Client: The target is bacterial large ribosomal subunit protein uL22.

Its sequence is: MRKNEADAFSVLRYARVSPKKLLFVVKDLQGKNALEVLEKLKFVRRKSARYLEKVIRSAIANAEHNKNIPADQLFIKSIVIGRGPMYKRWKPAAYGRATPIRRRTSHIFVYLERRLPE

The starting minibinder is: MDEELEELIDEIMERLAAFLANFEGRIYMEMLGSEEEGLSLYLEVEAPDGSFRFDGELYSEEEVEELIEEGDAVEEIVEEFKRKIEERAEQ

Here is the predicted structure of the unmutated complex.
Amino acid sequence: MRKNEADAFSVLRYARVSPKKLLFVVKDLQGKNALEVLEKLKFVRRKSARYLEKVIRSAIANAEHNKNIPADQLFIKSIVIGRGPMYKRWKPAAYGRATPIRRRTSHIFVYLERRLPE
Amino acid sequence: MDEELEELIDEIMERLAAFLANFEGRIYMEMLGSEEEGLSLYLEVEAPDGSFRFDGELYSEEEVEELIEEGDAVEEIVEEFKRKIEERAEQ
């Protein structure tokens, strides 16, 4: 285990997407350049990718504003996906009644680290 | 009670996430808290230097209530889980 603090992070809580869907999209993103990851995510046609883009952009902004780190030097250190609370949705059923269904939410934590070019 | 427990879980998860980021990987974390079971933690960690799973001990409802009253519950719970996670990661 490496014990370096991240240079920046951001969290998005209560995202209306299941952790399983997020885990699929975040596969193999750790260690990669954050801007390059954003470019790849643009072409992923899944709601989870939109949430990830939002969190990654927020983490980059935090690094730029709080520590003056250029965005092109930021790499994804870790992505932590937390299981969030359920929320209820209603789907139509016979005779105008609605049937409750439960949907899972997620918490998305993105940690960035600065890597200097040579 | 439910609001206090949810706030407790949220704070614990945030602090554990910061600690888990040191594995530099893809991490799934599930923390369950209920009036029936108290508090438990499940992790899946996929990292370059190794992957592991953790399924932590339950804290009883009574133990969680006592921890909340003490005012330092988050720190004590987080430190206990960190210790157990590190032990598991060394396996």

Consultant: All structures and outcomes here come from computation, and none has been measured experimentally.

Client: What does the binder swap F23Y do?

Consultant: It is predicted to be strongly deleterious. Either ring rests against target Met1, but elsewhere binder Met13, Ala17 and Asn22 lose their contacts with target His107, Tyr111 and Met1, respectively. The added hydroxyl may shift the binder's first helix.

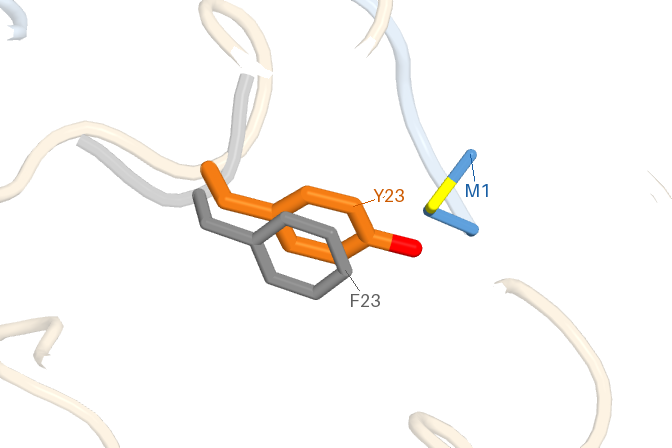
F23Y beside target Met1, with the old side chain gray, the new one orange and the target blue. Here and below, any dashes link polar atoms that lie close in one sampled model; the discussion ignores those that don't recur across predictions.

Client: How about E14K, E30D and E86D together?

Consultant: Computed binding goes down. In the binder's first helix, Lys14 gives up glutamate's salt bridge to target Arg13 and its packing against Phe109. Binder Asp30 still pairs with target Arg83, while position 86 loses only glancing contacts. Charge reversal near Arg13 is a plausible cause, though no swap is isolated.

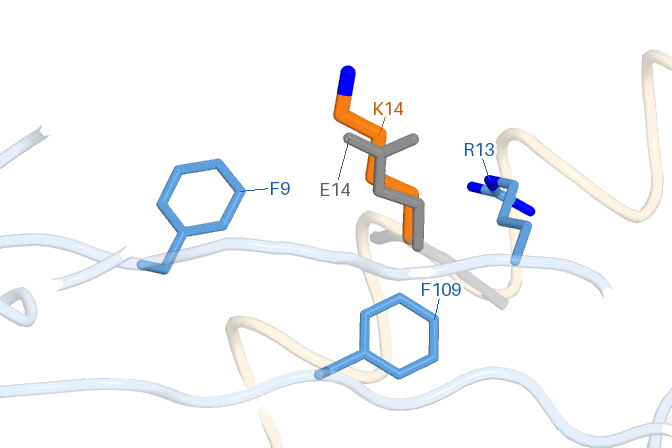
E14K with target Phe9, Arg13 and Phe109.

Client: And F19M, in the first helix?

Consultant: It is expected to hurt badly. Binder Phe19 only grazes target Met1, yet the mutant has no reliable docked position. The contacts don't explain this; perhaps the ring supports the binder's own fold.

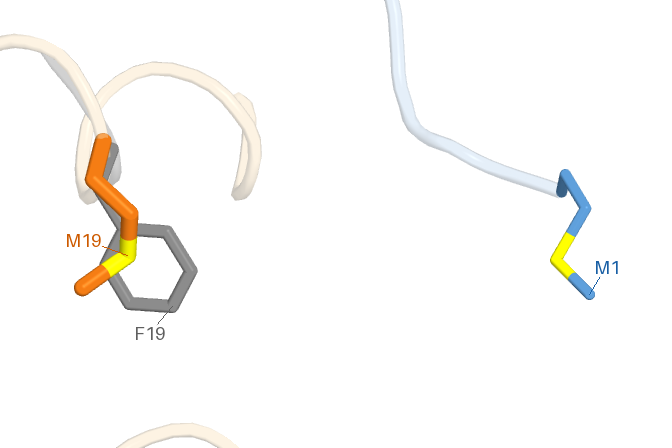
F19M near target Met1.

Client: What happens with G25L?

Consultant: Computed binding drops sharply. Gly25, in the loop before the binder's first strand, hydrogen-bonds through its backbone to target Ser78 and Ile79. With leucine, no convincing complex emerges, suggesting that the turn needs glycine's small size or unusual backbone angles.

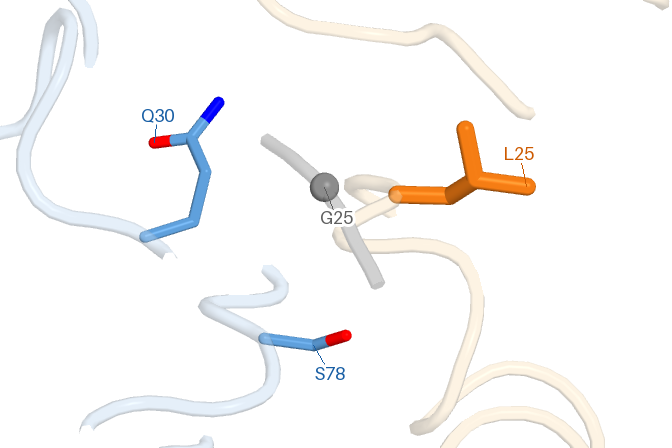
G25L overlaid on the parent's pose, with target Gln30 and Ser78.

Client: What about E46K, on the second strand?

Consultant: That is predicted to be deleterious. A faint contact with target Gln30 disappears, and binder Asn22 and Glu24 lose their bonds to target Arg2, so the effect may be indirect.

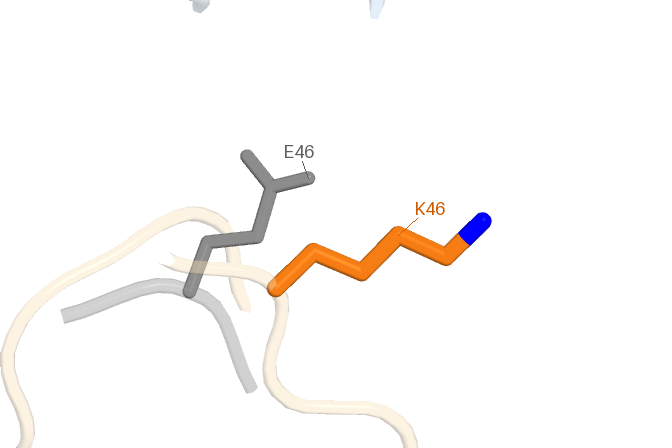
E46K, with no target residue close enough to show.

Client: How does E24N fare?

Consultant: Computed binding goes up, and this mutant becomes the parent. In the binder's loop, Glu24 forms salt bridges with target Arg2 and Lys77 but sits near the negative Glu113. Asparagine hydrogen-bonds to Lys77, keeps the backbone bond to target Ser78 and adds one to Gln30. Relief from repulsion, along with these bonds, may outweigh the lost bridges.

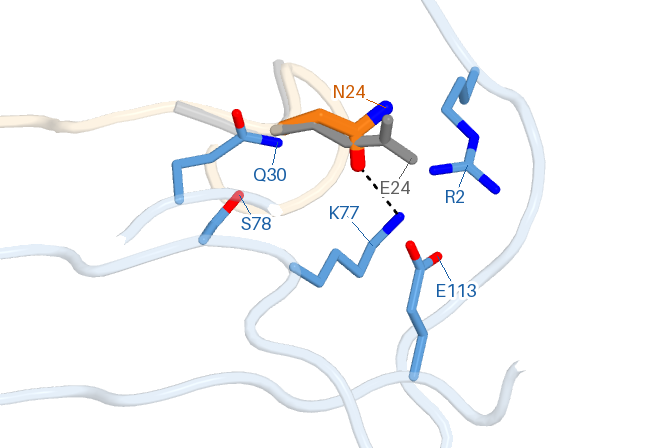
E24N among target Arg2, Gln30, Lys77, Ser78 and Glu113.

Client: Suppose that parent takes A21V, N24D and I27D?

Consultant: The combination is expected to hurt severely, and its placement becomes uncertain. Binder Ala21 lies against target Tyr111, and Ile27 against target Val80. Valine could crowd the first site, Asp27 could bury a charge at the second, and Asp24 restores the loop's negative charge. Any of them might contribute.

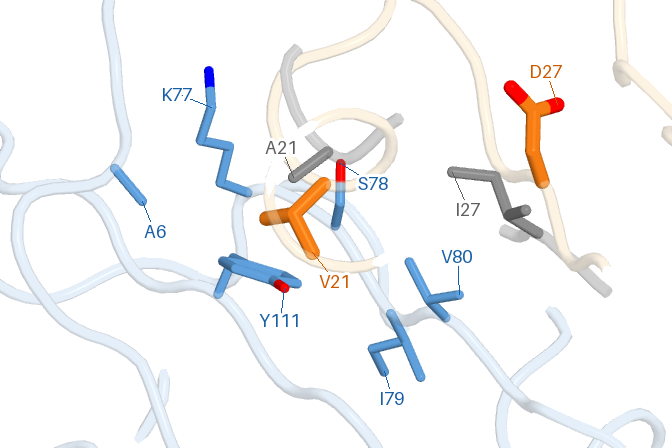
I27D and A21V overlaid on the parent's pose, with target residues including Ser78, Val80 and Tyr111.

Client: What does Y28M do on the first strand?

Consultant: It sends computed binding far down. Binder Tyr28 spans target Pro19, Leu23 and Arg83, whereas the mutant cannot be docked with confidence. Flexible methionine probably cannot replace that broad, flat surface.

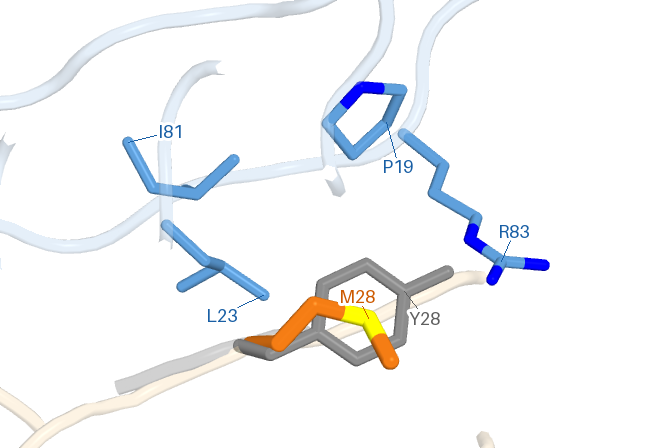
Y28M with target Pro19, Leu23, Ile81 and Arg83.

Client: And A21W, N24E and Y28V?

Consultant: Together they are predicted to be highly deleterious, leaving no dependable binding mode. Tryptophan may be too large beside target Tyr111, glutamate undoes the earlier loop swap, and valine removes the ring covering target Pro19 and Leu23. Their effects cannot be separated.

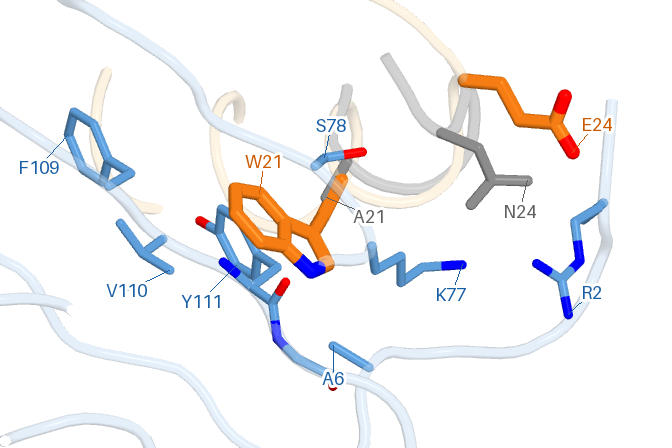
A21W and N24E overlaid on the parent's pose, with target residues including Arg2, Lys77 and Tyr111.

Client: What about I27Y alone?

Consultant: Computed binding falls steeply. Binder Ile27 pairs its backbone with target Ile79 and Ile81, as strands do in a sheet, while its side chain meets Val80. The mutant finds no trustworthy fit, perhaps because tyrosine's bulk disrupts that pairing.

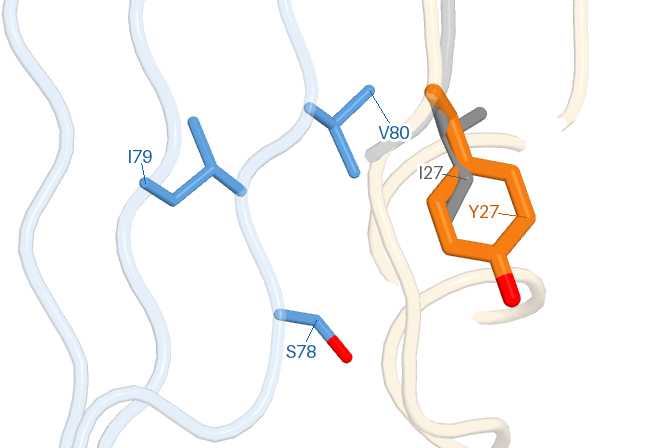
I27Y against target Ser78, Ile79 and Val80.

Client: And L20A, back in the first helix?

Consultant: It is expected to hurt a great deal. Binder Leu20 merely brushes target Ser78, so contacts alone don't explain why the complex becomes uncertain. Leucine may brace the helix within the binder.

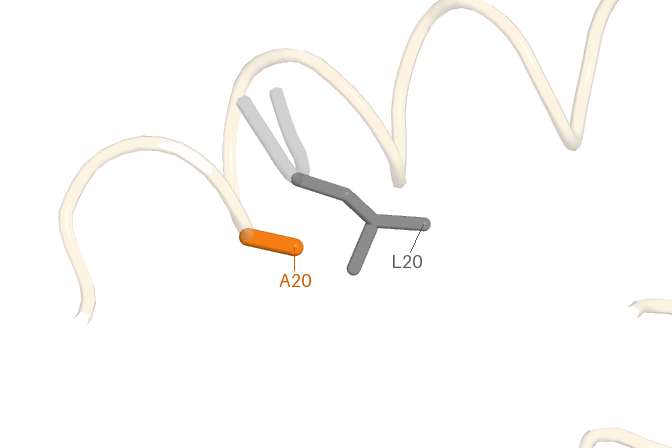
L20A, with no target residue within drawing range.

Client: What if L20A comes with R26E and P48R?

Consultant: Computed binding is again far below the parent's, with no clear docking. In the parent, binder Arg26 contacts target Leu23 and Val26, and Pro48 skims target Gln30. Since L20A alone has a similar outcome, this says little about the other swaps.

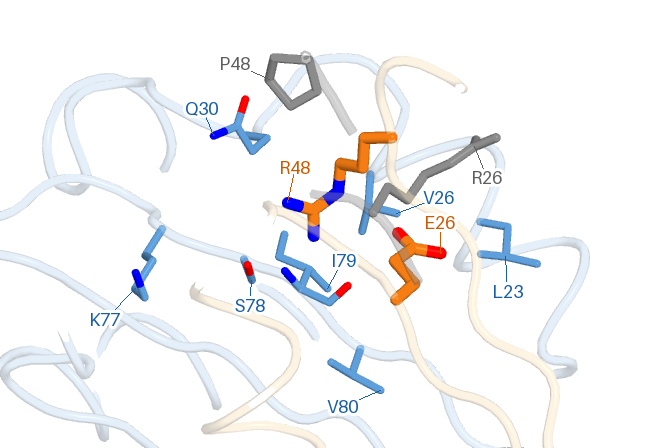
R26E and P48R overlaid on the parent's pose, with target residues including Leu23, Val26 and Gln30.

Client: How does A17I turn out?

Consultant: The prediction is strongly deleterious. Like alanine, isoleucine touches target Val80, Phe109 and Tyr111. Binder Ala21 and Asn22 gain backbone hydrogen bonds, but Met13 leaves target Gly82 and His107, and binder Glu14 leaves Phe109. The extra bulk seems to lever the helix out of place.

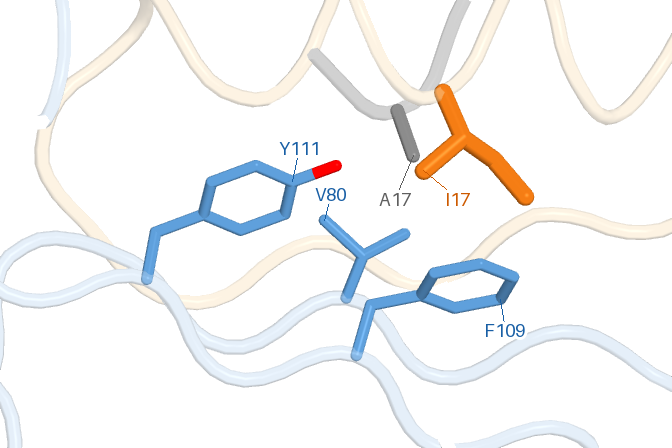
A17I facing target Val80, Phe109 and Tyr111.

Client: What about R26I, on the first strand?

Consultant: It is predicted to be beneficial and joins E24N in the parent. Arginine lies against target Leu23 and Val26 and hydrogen-bonds to Leu23's backbone. Isoleucine instead nestles among target Val26, Gln30 and Ile79. A branched, strand-favoring side chain probably suits this largely nonpolar patch.

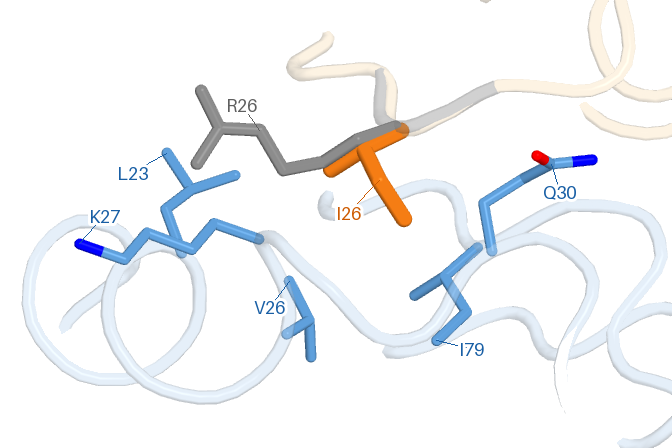
R26I with target Leu23, Val26, Lys27, Gln30 and Ile79.

Client: And M13F, N24P and I27Q?

Consultant: Computed binding plunges, and no credible arrangement remains. Phenylalanine may crowd target Gly82 and His107, where binder Met13 sits. Proline constrains the loop and cannot make asparagine's side-chain bond to target Lys77, while glutamine brings polarity to the site facing target Val80. No single cause can be assigned.

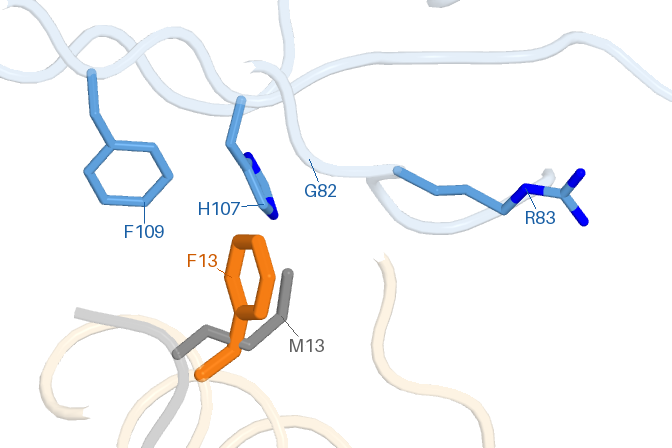
M13F near target Gly82, Arg83, His107 and Phe109.

Client: What comes of A18N, E30R and P48H?

Consultant: They are expected to hurt greatly, and the mutant's position is unresolved. In the parent, Ala18's backbone bonds to target Tyr111, Glu30 pairs with target Arg83, and Pro48 rests on target Gln30. Placing arginine opposite Arg83 is one suspect, but the other swaps could matter too.

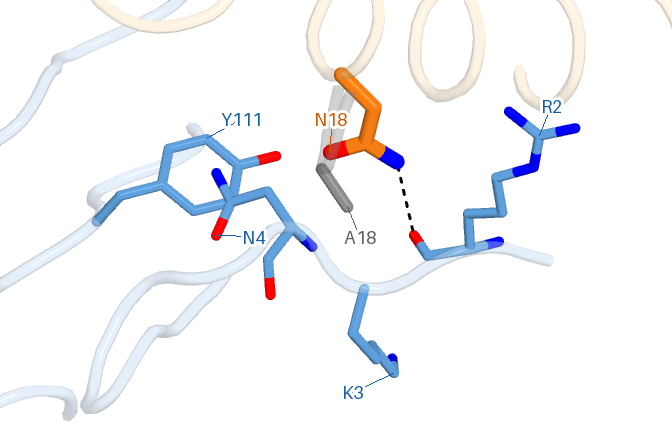
A18N with target Arg2, Lys3, Asn4 and Tyr111.

Client: How about D10L, G33L and E61F?

Consultant: This set is expected to help, and all three pass into the parent. In the first helix, binder Asp10's hydrogen bond to target Tyr14 gives way to leucine packing against target Arg13, Tyr14 and His107. Rings and arginine's carbon chain can both accommodate nonpolar partners. Binder positions 33 and 61 make no lasting target contact before or after, but might act through the fold, so Leu10's role remains an inference.

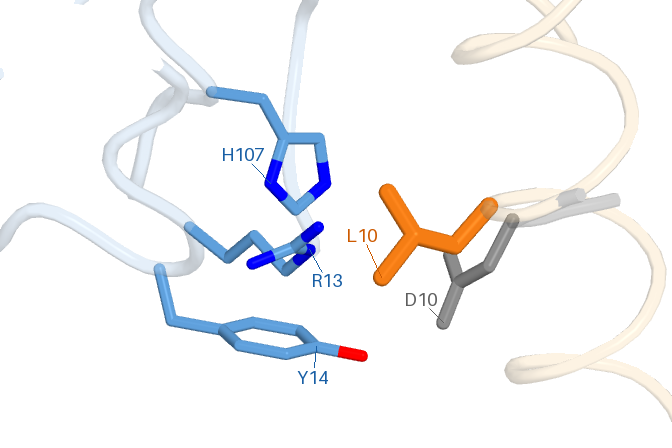
D10L beside target Arg13, Tyr14 and His107.

Client: And L10M, E14D and E30D?

Consultant: The set is predicted to be neutral, so the parent stays. Methionine retains packing with target Arg13 and His107 but not Tyr14. The shorter acids keep their salt bridges to target Arg13 and Arg83, although binder Asp14 no longer reaches target Phe109. Charge may matter more than length at these two sites.

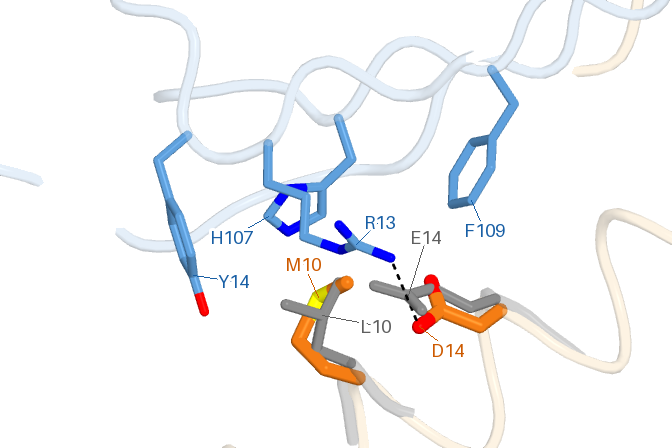
L10M and E14D with target Arg13, Tyr14, His107 and Phe109.

Client: What does N24H do?

Consultant: Computed binding is essentially unchanged, and the parent keeps Asn24. Histidine preserves the backbone bonds to target Gln30 and Ser78, leans on Lys77 and hydrogen-bonds to Glu113. This fits a preference for a polar, nonacidic residue here.

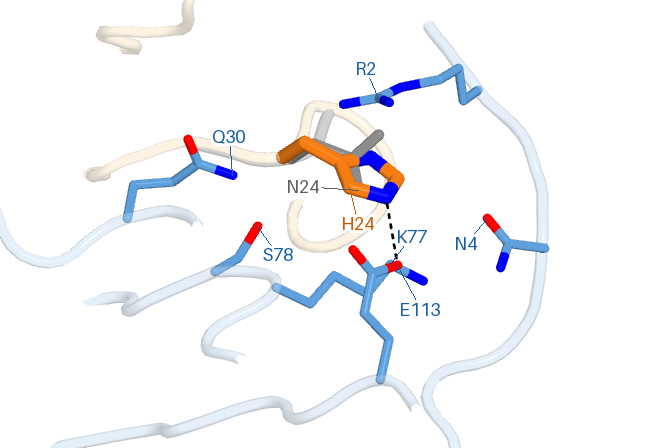
N24H with target residues including Gln30, Lys77, Ser78 and Glu113.

Client: Which design is best overall?

Consultant: The one carrying D10L, E24N, R26I, G33L and E61F, whose predicted binding is far better than the starting design's.

Its sequence is: MDEELEELILEIMERLAAFLANFNGIIYMEMLLSEEEGLSLYLEVEAPDGSFRFDGELYSFEEVEELIEEGDAVEEIVEEFKRKIEERAEQ

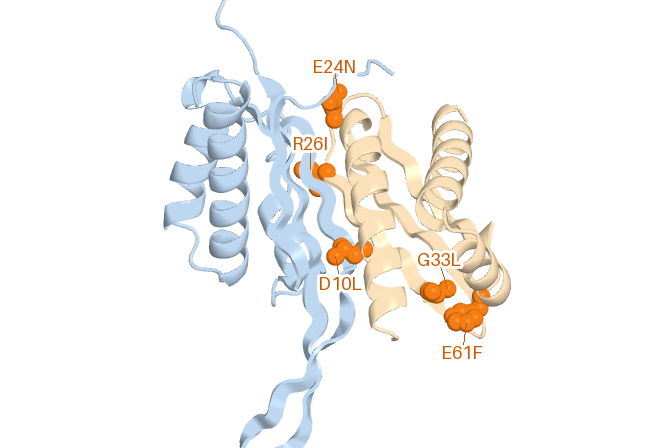
The final complex, with the target pale blue, the binder pale orange and the changed side chains as orange spheres.

Client: So what does this target want from a binder?

Consultant: The predictions favor a strand whose backbone pairs with target Ile79, Ile81 and Arg83, entered through binder Gly25 and a polar, nonacidic residue at 24. Along that strand, they favor isoleucine at 26 and 27, tyrosine at 28 over target Pro19 and Leu23, and an acid at 30 opposite Arg83.

On the binder's helix, they favor a nonpolar residue at 10, methionine at 13, an acid at 14 facing target Arg13, and small residues at 17 and probably 21. The evidence for positions 10, 13, 14, 21 and 30 comes only from combined swaps.

They argue against extra bulk at binder positions 17, 25 and 27, and probably against positive charges facing the target's arginines. They also favor keeping binder Phe19, Leu20, Phe23 and Glu46, however little these touch the target.